# Mutating a minibinder against a PRC-barrel domain-containing protein

The target was a PRC-barrel domain-containing protein.

Target sequence: MRIGDMKHKEIINILDGSRLGYICDVEIDWSQGKVKTLIVPGPGKVMGLFGRELEYIIPWENIRKIGEDTILVELNPGEH

Starting minibinder: NNGPPSEEEKRQVFAIGLVLSFLSKSTLKKIVRAGFDNAEEMRRALLRIAREDKSLSQKERGYLIVIANALLEIEHESSFMRIREYLEELANQ

Folding the sequences together gives this model.
Amino acid sequence: MRIGDMKHKEIINILDGSRLGYICDVEIDWSQGKVKTLIVPGPGKVMGLFGRELEYIIPWENIRKIGEDTILVELNPGEH
Amino acid sequence: NNGPPSEEEKRQVFAIGLVLSFLSKSTLKKIVRAGFDNAEEMRRALLRIAREDKSLSQKERGYLIVIANALLEIEHESSFMRIREYLEELANQ
């Protein structure tokens, strides 16, 4: 597995095949000293419509496979 | 160790690389300057920096602790060498 360019691996939701984009931030579980979630910017960036920025919040446990160019995740409807 | 890294070790390599990529250039350079030849030495260096460097933000201090924790799961020299190579690449960009 190549680890270079970690932020340039594309996140793919295996439940519907959608391309979620790229990781822009992480959340840390301080009590365990581990990565808790991956943060991916939402689709389209329709900020002008509502002035809101949407994000996908992906629990670390939902990573299914880490490939060379992609990360396969399982993102359930209630986790967005 | 003669076999390929386990899937869990690969996840930890990814976690380390990802968290390293969020560190500031100055923090990355401090890590490189500490010098280490294996995962245990790297882990101890990160914990020392996290405890002793008063200029680190709480966020970066936490990142160093996360990386140090994940390094406990690194068993293969090849995994460590890829981590160190990526660290050096990030520090020199």

All structures and effects on binding described here came from computational predictions of the complex, not from measurements.

## Trial 1: Val66His + Arg82Phe

In the starting binder, Val66 on helix 4 rested against the target's Ile28, Gly33 and Lys34, while Arg82 on helix 5 lay against the target's Met1 and Ile3.

Replacing them with histidine and phenylalanine was expected to hurt badly, and the starting design remained the parent sequence. The variant could not be placed reliably on the target. A larger, more polar histidine may have fitted poorly into valine's space, but either mutation could have been responsible.

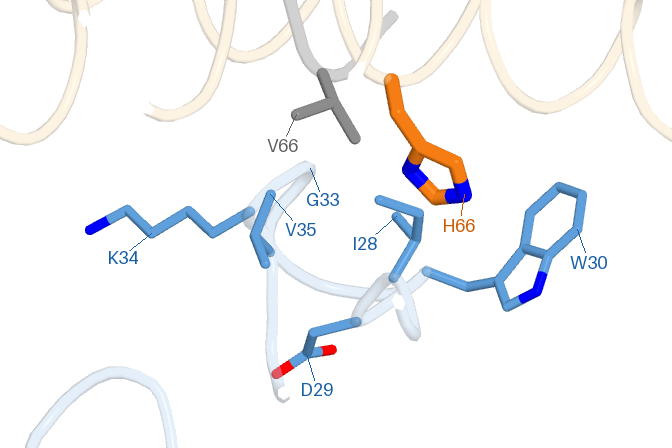
Val66His, with the old side chain in gray, the new one in orange, and target residues including Ile28, Gly33 and Lys34 in blue. In every panel, a dashed line is a polar contact in that particular model; the text counts only contacts that most of the models share.

## Trial 2: Ala15Glu + Tyr86Phe

Ala15, on the binder's helix 1, touched the target's Trp60. Tyr86, on helix 5, contacted target residues Ile3, Gly4 and Met6 and hydrogen-bonded to the Met6 backbone.

Predicted affinity increased, and both mutations entered the parent sequence. Glu15 lay against the target's Val35 and Trp60 and formed a hydrogen bond to the Val35 backbone. Phe86 settled on the target's Gly4 and Asp5 without tyrosine's hydrogen bond, and binder Arg82 stopped packing against target Met1. Glutamate's longer reach plausibly outweighed those losses, although it was not tested alone.

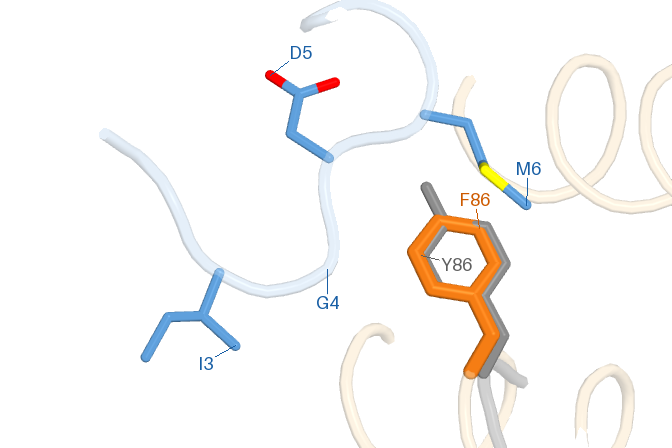
Tyr86Phe beside target residues Ile3, Gly4, Asp5 and Met6.

## Trial 3: Glu15Phe + Ile65Gln

This trial exchanged the binder's Glu15, with its contacts to target Val35 and Trp60, for an aromatic ring. Ile65 on helix 4, which only grazed the target's Gly33, became glutamine.

Predicted binding was sharply reduced, and the pair was dropped. No dependable model of the complex emerged. Phenylalanine's side chain cannot hydrogen-bond to a backbone as glutamate's can, and it may also have been too bulky, though Gln65 could have shared the blame.

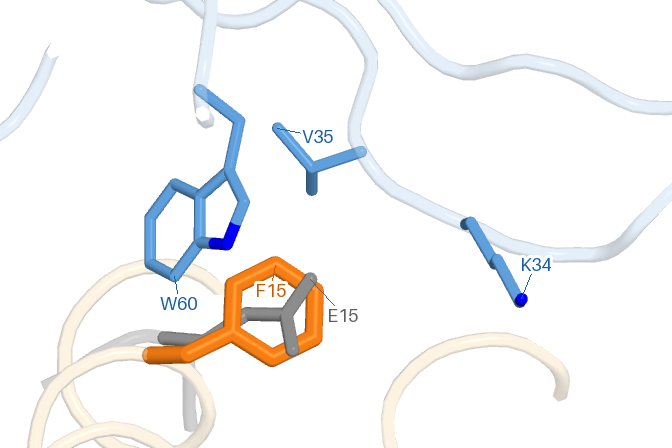
Glu15Phe with the target's Lys34, Val35 and Trp60.

## Trial 4: Glu15Gln + Gly62Tyr + Phe86Lys

Here the binder's Glu15, bonded to target Val35, became its neutral counterpart. Gly62 on helix 4 had hardly reached the target's Trp30, and Phe86 had covered the target's Gly4 and Asp5.

The combination was predicted to be very harmful and was discarded. Gln15 preserved glutamate's contacts and Tyr62 leaned on target Trp30, but Lys86 merely brushed target Met6. Losing the aromatic packing at position 86 was the most visible cost, and so a likely but unproven cause.

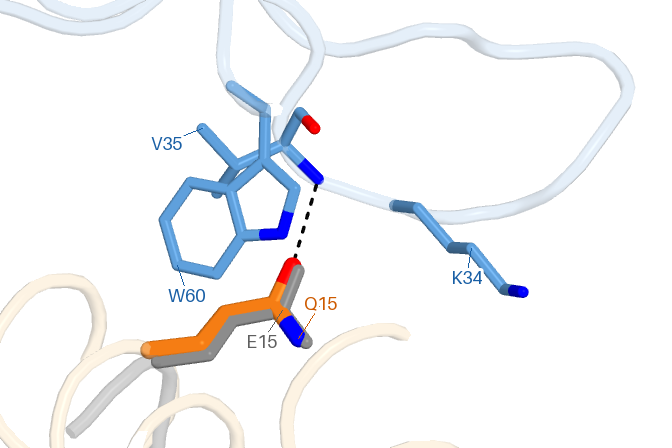
Glu15Gln next to Lys34, Val35 and Trp60 of the target.

## Trial 5: Gln12Ala + Phe86Tyr

Gln12 on helix 1, in faint contact with the target's Lys34, was trimmed to alanine. Binder Phe86, still over target Gly4 and Asp5, reverted to tyrosine.

Predicted binding was essentially unchanged, so the parent sequence stood. Ala12 made no consistent contact, and Tyr86 moved onto the target's Met6. The binder's Arg11 also lost its packing against target Ile66 and its hydrogen bond to the target's Arg64 backbone. Position 86 appeared to accept either aromatic ring.

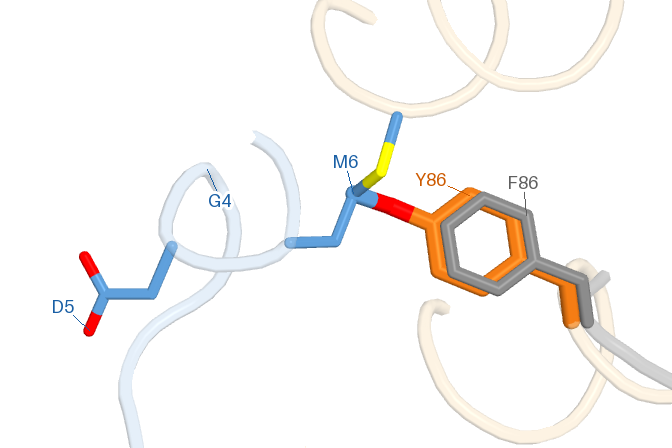
Phe86Tyr near target residues Gly4, Asp5 and Met6.

## Trial 6: Gly17Phe + Leu18Asn

These mutations altered neighbors on helix 1. Gly17 sat just within reach of the target's Met6, and Leu18 nestled against the target's Ile23 and Val26.

Predicted affinity decreased steeply, and neither change was kept. With no trustworthy bound arrangement to inspect, the cause could only be inferred. Asparagine would have put a polar amide on a hydrophobic patch, while phenylalanine demanded room that glycine had never needed.

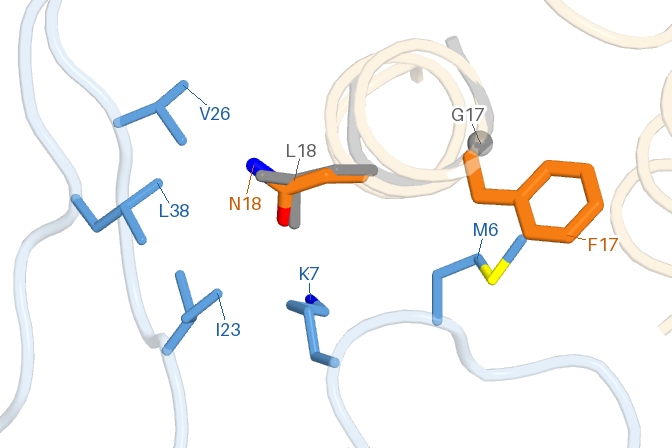
Gly17Phe + Leu18Asn laid onto the earlier design's pose, with target residues including Met6, Ile23 and Val26.

## Trial 7: Leu18Met + Phe22Tyr + Glu89Ser

Binder Leu18 contacted target Ile23 and Val26, and one helical turn away, Phe22 spread across the target's Lys7, Cys24, Asp25 and Val26. Glu89 on helix 5 only skimmed target Gly4.

Together the substitutions were expected to hurt severely, and they were set aside. The binder's position on the target became uncertain. Methionine and tyrosine were conservative replacements, so this patch may have been sensitive to shape or to an added hydroxyl, although an effect of Ser89 could not be excluded.

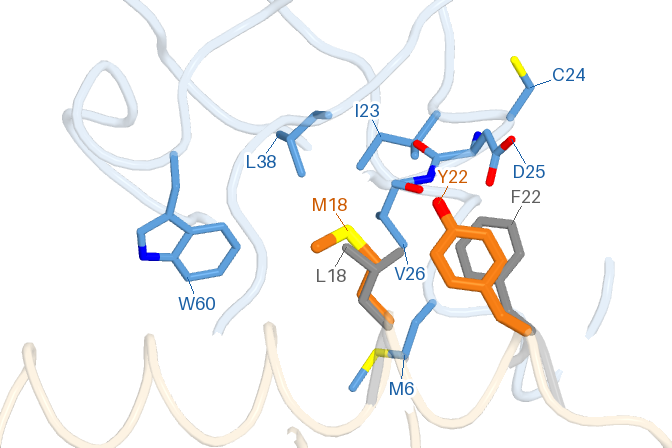
Leu18Met + Phe22Tyr superimposed on the earlier design's pose, around the target's Ile23, Cys24, Asp25 and Val26.

## Trial 8: Lys59Arg + Tyr63Phe + Phe86Tyr

On helix 4, Lys59 made marginal contact with the target's Asp25, and Tyr63 pressed against the target's Val26 and Ile28. Binder Phe86 lay on target Gly4 and Asp5.

This set was predicted to be helpful and became the parent sequence. Arg59 formed a salt bridge with target Asp25, Phe63 kept the same hydrophobic partners, and Tyr86 packed against target Ile3 and Met6. Arginine's long reach and broad charged tip suit a carboxylate, which made the salt bridge a plausible contributor, though no trial isolated it.

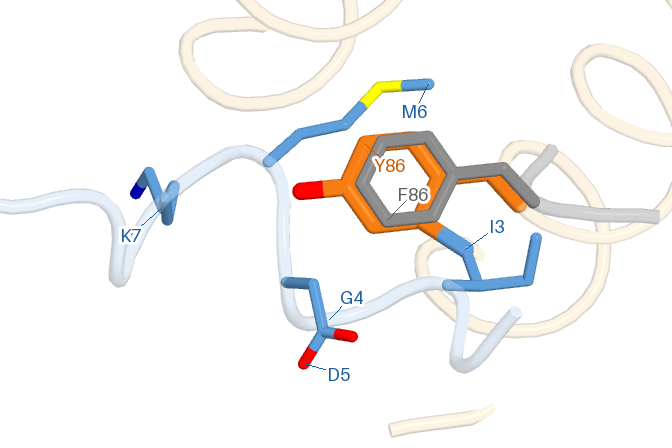
Phe86Tyr along the target segment from Ile3 to Lys7.

## Trial 9: Glu15Met + Tyr86Phe

By now the binder's Glu15 had a salt bridge to target Lys34 as well as its contacts with Val35 and Trp60. Binder Tyr86 rested on target Ile3 and Met6.

With methionine and phenylalanine in their places, predicted binding was reduced, and the parent sequence was retained. Met15 still touched target Val35 and Trp60 but made neither the salt bridge nor the backbone hydrogen bond, and binder Gln12 lost a hydrogen bond to target Lys34. Phe86 contacted target Met1 and Met6. Since that ring had been acceptable before, the missing polar contacts seemed the likelier explanation.

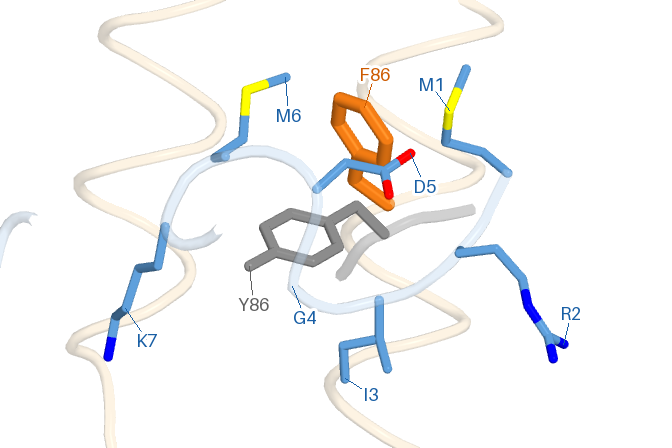
Tyr86Phe with target residues Met1 through Lys7.

## Trial 10: Lys10Glu + Arg11Met

Near the start of helix 1, Lys10 had no stable partner. Arg11 lay against the target's Ile63 and Ile66 and hydrogen-bonded to the target backbone at Ile63 and Arg64.

Predicted binding improved, and both mutations were carried forward. Met11 fitted against the target's Trp60, Ile63 and Ile66, a hydrophobic cluster that probably suited an uncharged side chain, while Glu10 only grazed target Met1.

Contacts shifted elsewhere too, so the gain may not have been purely local. Binder Phe22 reached target Ile23, Arg82 bonded to the target's Met1 backbone, and Glu89 formed a salt bridge with target Arg2. Meanwhile, the binder's Gln12 and Glu15 lost their polar links to target Lys34, and its Phe14 left target Lys9.

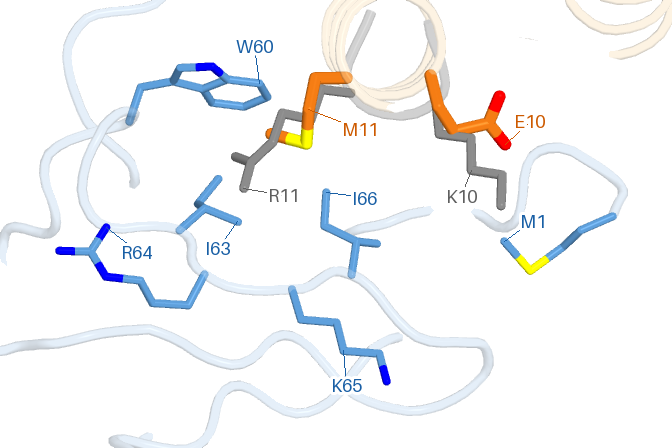
Lys10Glu + Arg11Met with target residues including Met1, Trp60, Ile63 and Ile66.

## Trial 11: Val19Leu + Arg82Glu

Val19 on helix 1 scarcely reached the target's Val35. Binder Arg82, whose charge was reversed here, bonded to the target's Met1 backbone and leaned on its Ile3.

The pair was predicted to be harmless but offered no clear gain, and it was not adopted. Leu19 packed against target Val35, and Glu82 lay along target Arg2 and Ile3, hydrogen-bonding to their backbones. Losses may have offset these gains: binder Asn69 gave up its bond to the target's Gln32 backbone, and binder Ile83 came away from target Ile3.

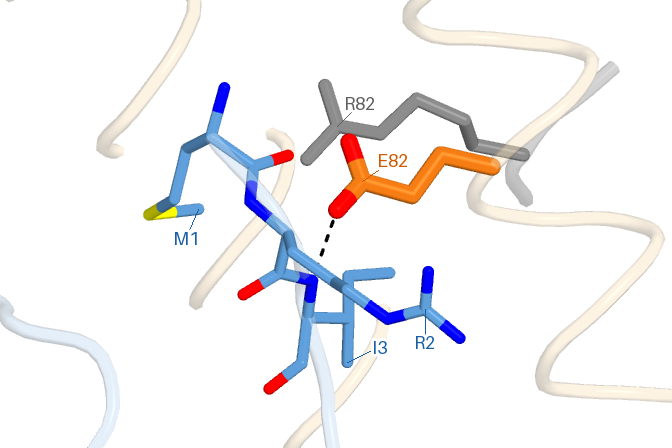
Arg82Glu beside the target's Met1, Arg2 and Ile3.

## Trial 12: Met11Trp + Gln58Met + Ile83Trp

Binder Met11 occupied the target's Trp60, Ile63 and Ile66 cluster. Gln58 on helix 4 lay against target Trp30, and Ile83 on helix 5 against target Ile3.

A large decrease in predicted affinity left the parent sequence in place. Trp11 lay along target residues Ile63 to Ile66 without engaging Trp60, and Met58 kept only slight contact with target Trp30. Trp83 stayed on target Ile3, joined by binder Phe14. Tryptophan may have been too large for methionine's niche, though the other mutations could also have mattered.

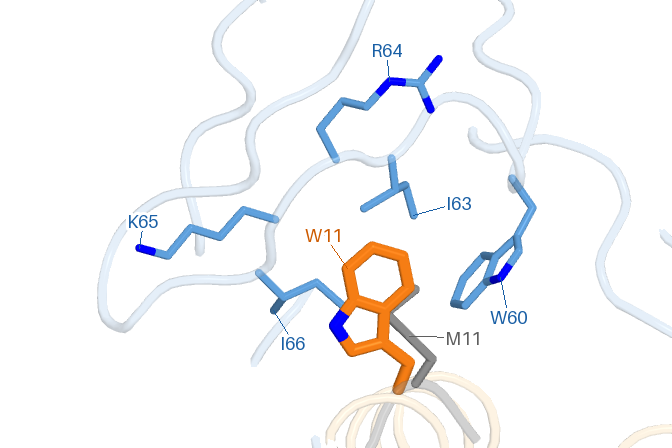
Met11Trp with the target's Trp60 and Ile63 through Ile66.

## Trial 13: Val19Leu + Arg82Glu + Glu89Gln

This trial repeated the mutations at binder Val19, near target Val35, and Arg82, on target Met1 and Ile3. It also neutralized Glu89, the salt-bridge partner of target Arg2.

Predicted affinity stayed about level, and the parent sequence was kept. Leu19 again met target Val35, but Glu82 made only glancing contacts and Gln89 had no lasting partner. Binder Glu10 and Val13 picked up target Met1, while Phe22 lost target Val26 and Asn69 lost its bond to target Gln32. The salt bridge appeared dispensable in this setting.

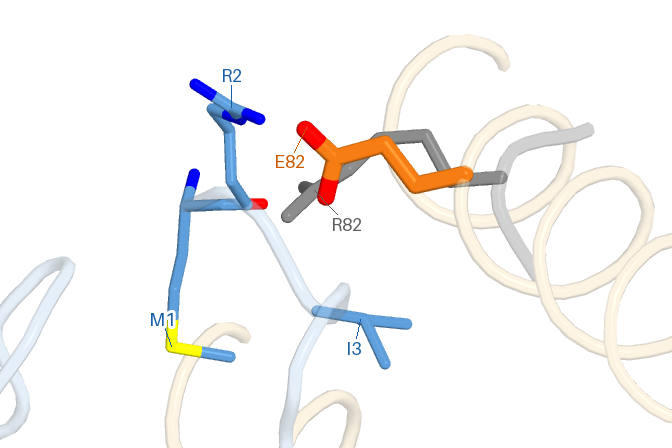
Arg82Glu and the target's N-terminal Met1, Arg2 and Ile3.

## Trial 14: Phe22Leu + Arg82Glu

The binder's Phe22 spanned target Lys7 and the stretch from Ile23 to Val26. It became leucine, alongside the charge reversal at Arg82, which touched target Met1 and Ile3.

The changes were expected neither to help nor to hurt, and were not retained. Leu22 reached only target Asp25 and Val26, and Glu82 rested on target Arg2. Binder Ser21 and Asn69 lost hydrogen bonds to target Lys7 and Gln32, respectively, and Ile83 left target Ile3. These thinner contacts did not explain the steady outcome.

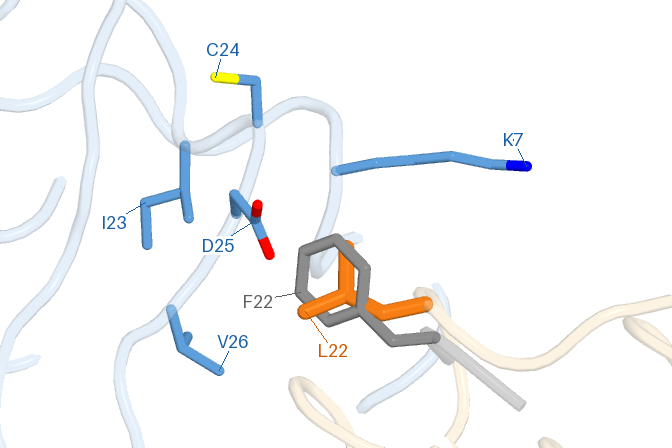
Phe22Leu facing target Lys7 and Ile23 through Val26.

## Trial 15: Arg82Glu + Glu89Gln

The two helix 5 mutations now came without Val19Leu. In the parent sequence, Arg82 engaged target Met1 and Ile3, and Glu89 paired with target Arg2.

Predicted binding was about the same, and the parent sequence stayed. Glu82 hardly touched the target's N-terminus, Gln89 found no regular partner, and binder Asn69 lost its bond to target Gln32. Polar contacts to this terminal loop probably contributed little, perhaps because it was flexible and exposed to water.

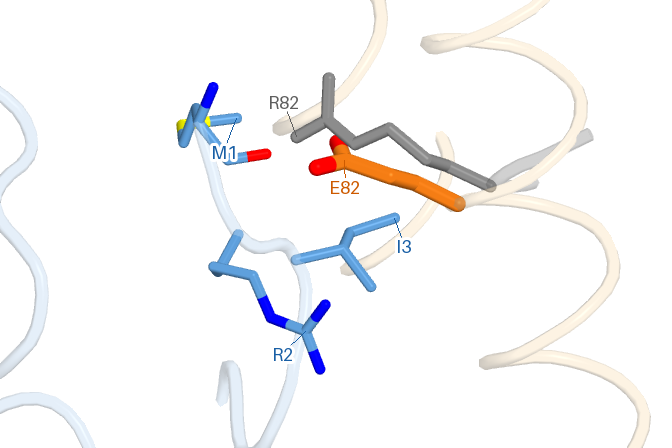
Arg82Glu shown with Met1, Arg2 and Ile3 of the target.

## Trial 16: Gly17Ala + Phe22Leu

Binder Gly17, in light contact with target Ile3, gained a methyl group. Phe22, lying across target Lys7 and Ile23 through Val26, again became leucine.

The pair was predicted to be harmless, but it did not displace the parent sequence. Ala17 packed against target Ile3 and Met6, while Leu22 held only target Asp25 and Val26. Binder Glu15 regained its salt bridge to target Lys34, Ser21 met target Met6 and Arg82 packed against target Met1, though Ile83 lost target Ile3. A smaller hydrophobic residue apparently sufficed at position 22.

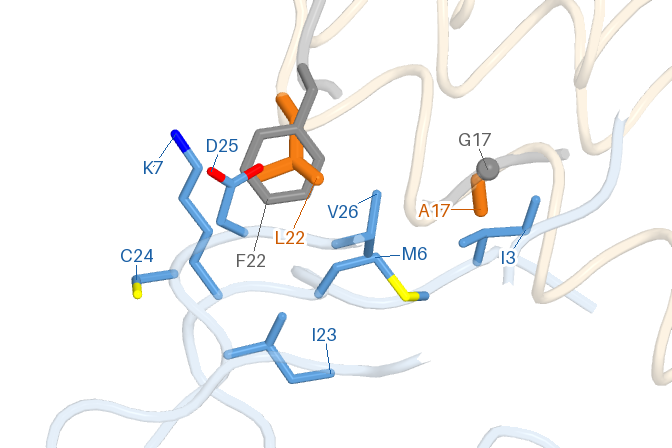
Gly17Ala + Phe22Leu among target residues including Ile3, Met6, Asp25 and Val26.

## The final design and what the target wants

The best design came from trial 10, and its predicted binding was greatly improved over the start, with a confidently modelled interface. It carried Lys10Glu + Arg11Met + Ala15Glu + Lys59Arg + Tyr63Phe, position 86 having returned to tyrosine.

Final sequence: NNGPPSEEEEMQVFEIGLVLSFLSKSTLKKIVRAGFDNAEEMRRALLRIAREDKSLSQRERGFLIVIANALLEIEHESSFMRIREYLEELANQ

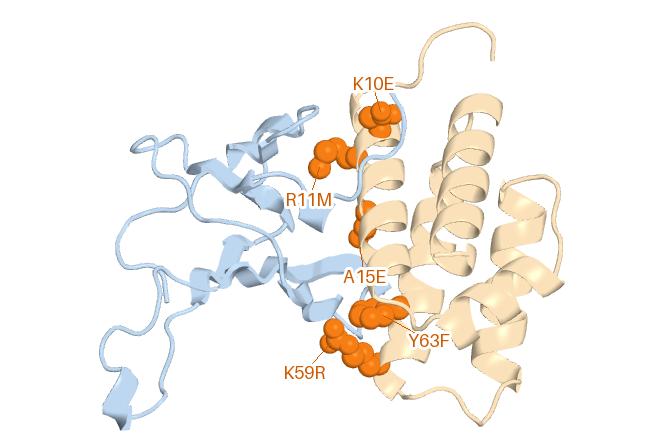
The whole final complex, with the target in pale blue, the binder in pale orange and side chains that differ from the start as orange spheres.

On helix 1, the predictions favored a largely hydrophobic face: Met11 against the target's Trp60, Ile63 and Ile66, Phe14 against its Met6 and Ile66, Leu18 against its Met6, Ile23 and Val26, and phenylalanine or leucine at position 22. Within that face, they favored glutamate at position 15, able to hydrogen-bond to the target's Val35 backbone.

On helix 4, the preferred design paired Arg59 with target Asp25 and set Phe63 and Val66 around target Ile28. Helix 5 did best with an aromatic residue at position 86, while the charges at positions 82 and 89 mattered little.

The predictions disfavored variants with bulky rings at binder positions 11, 15, 17 or 66, a nonpolar residue at 15, a replacement for Leu18, or lysine at 86. Each of those changes came with other mutations, so they are best treated as cautions for the next design.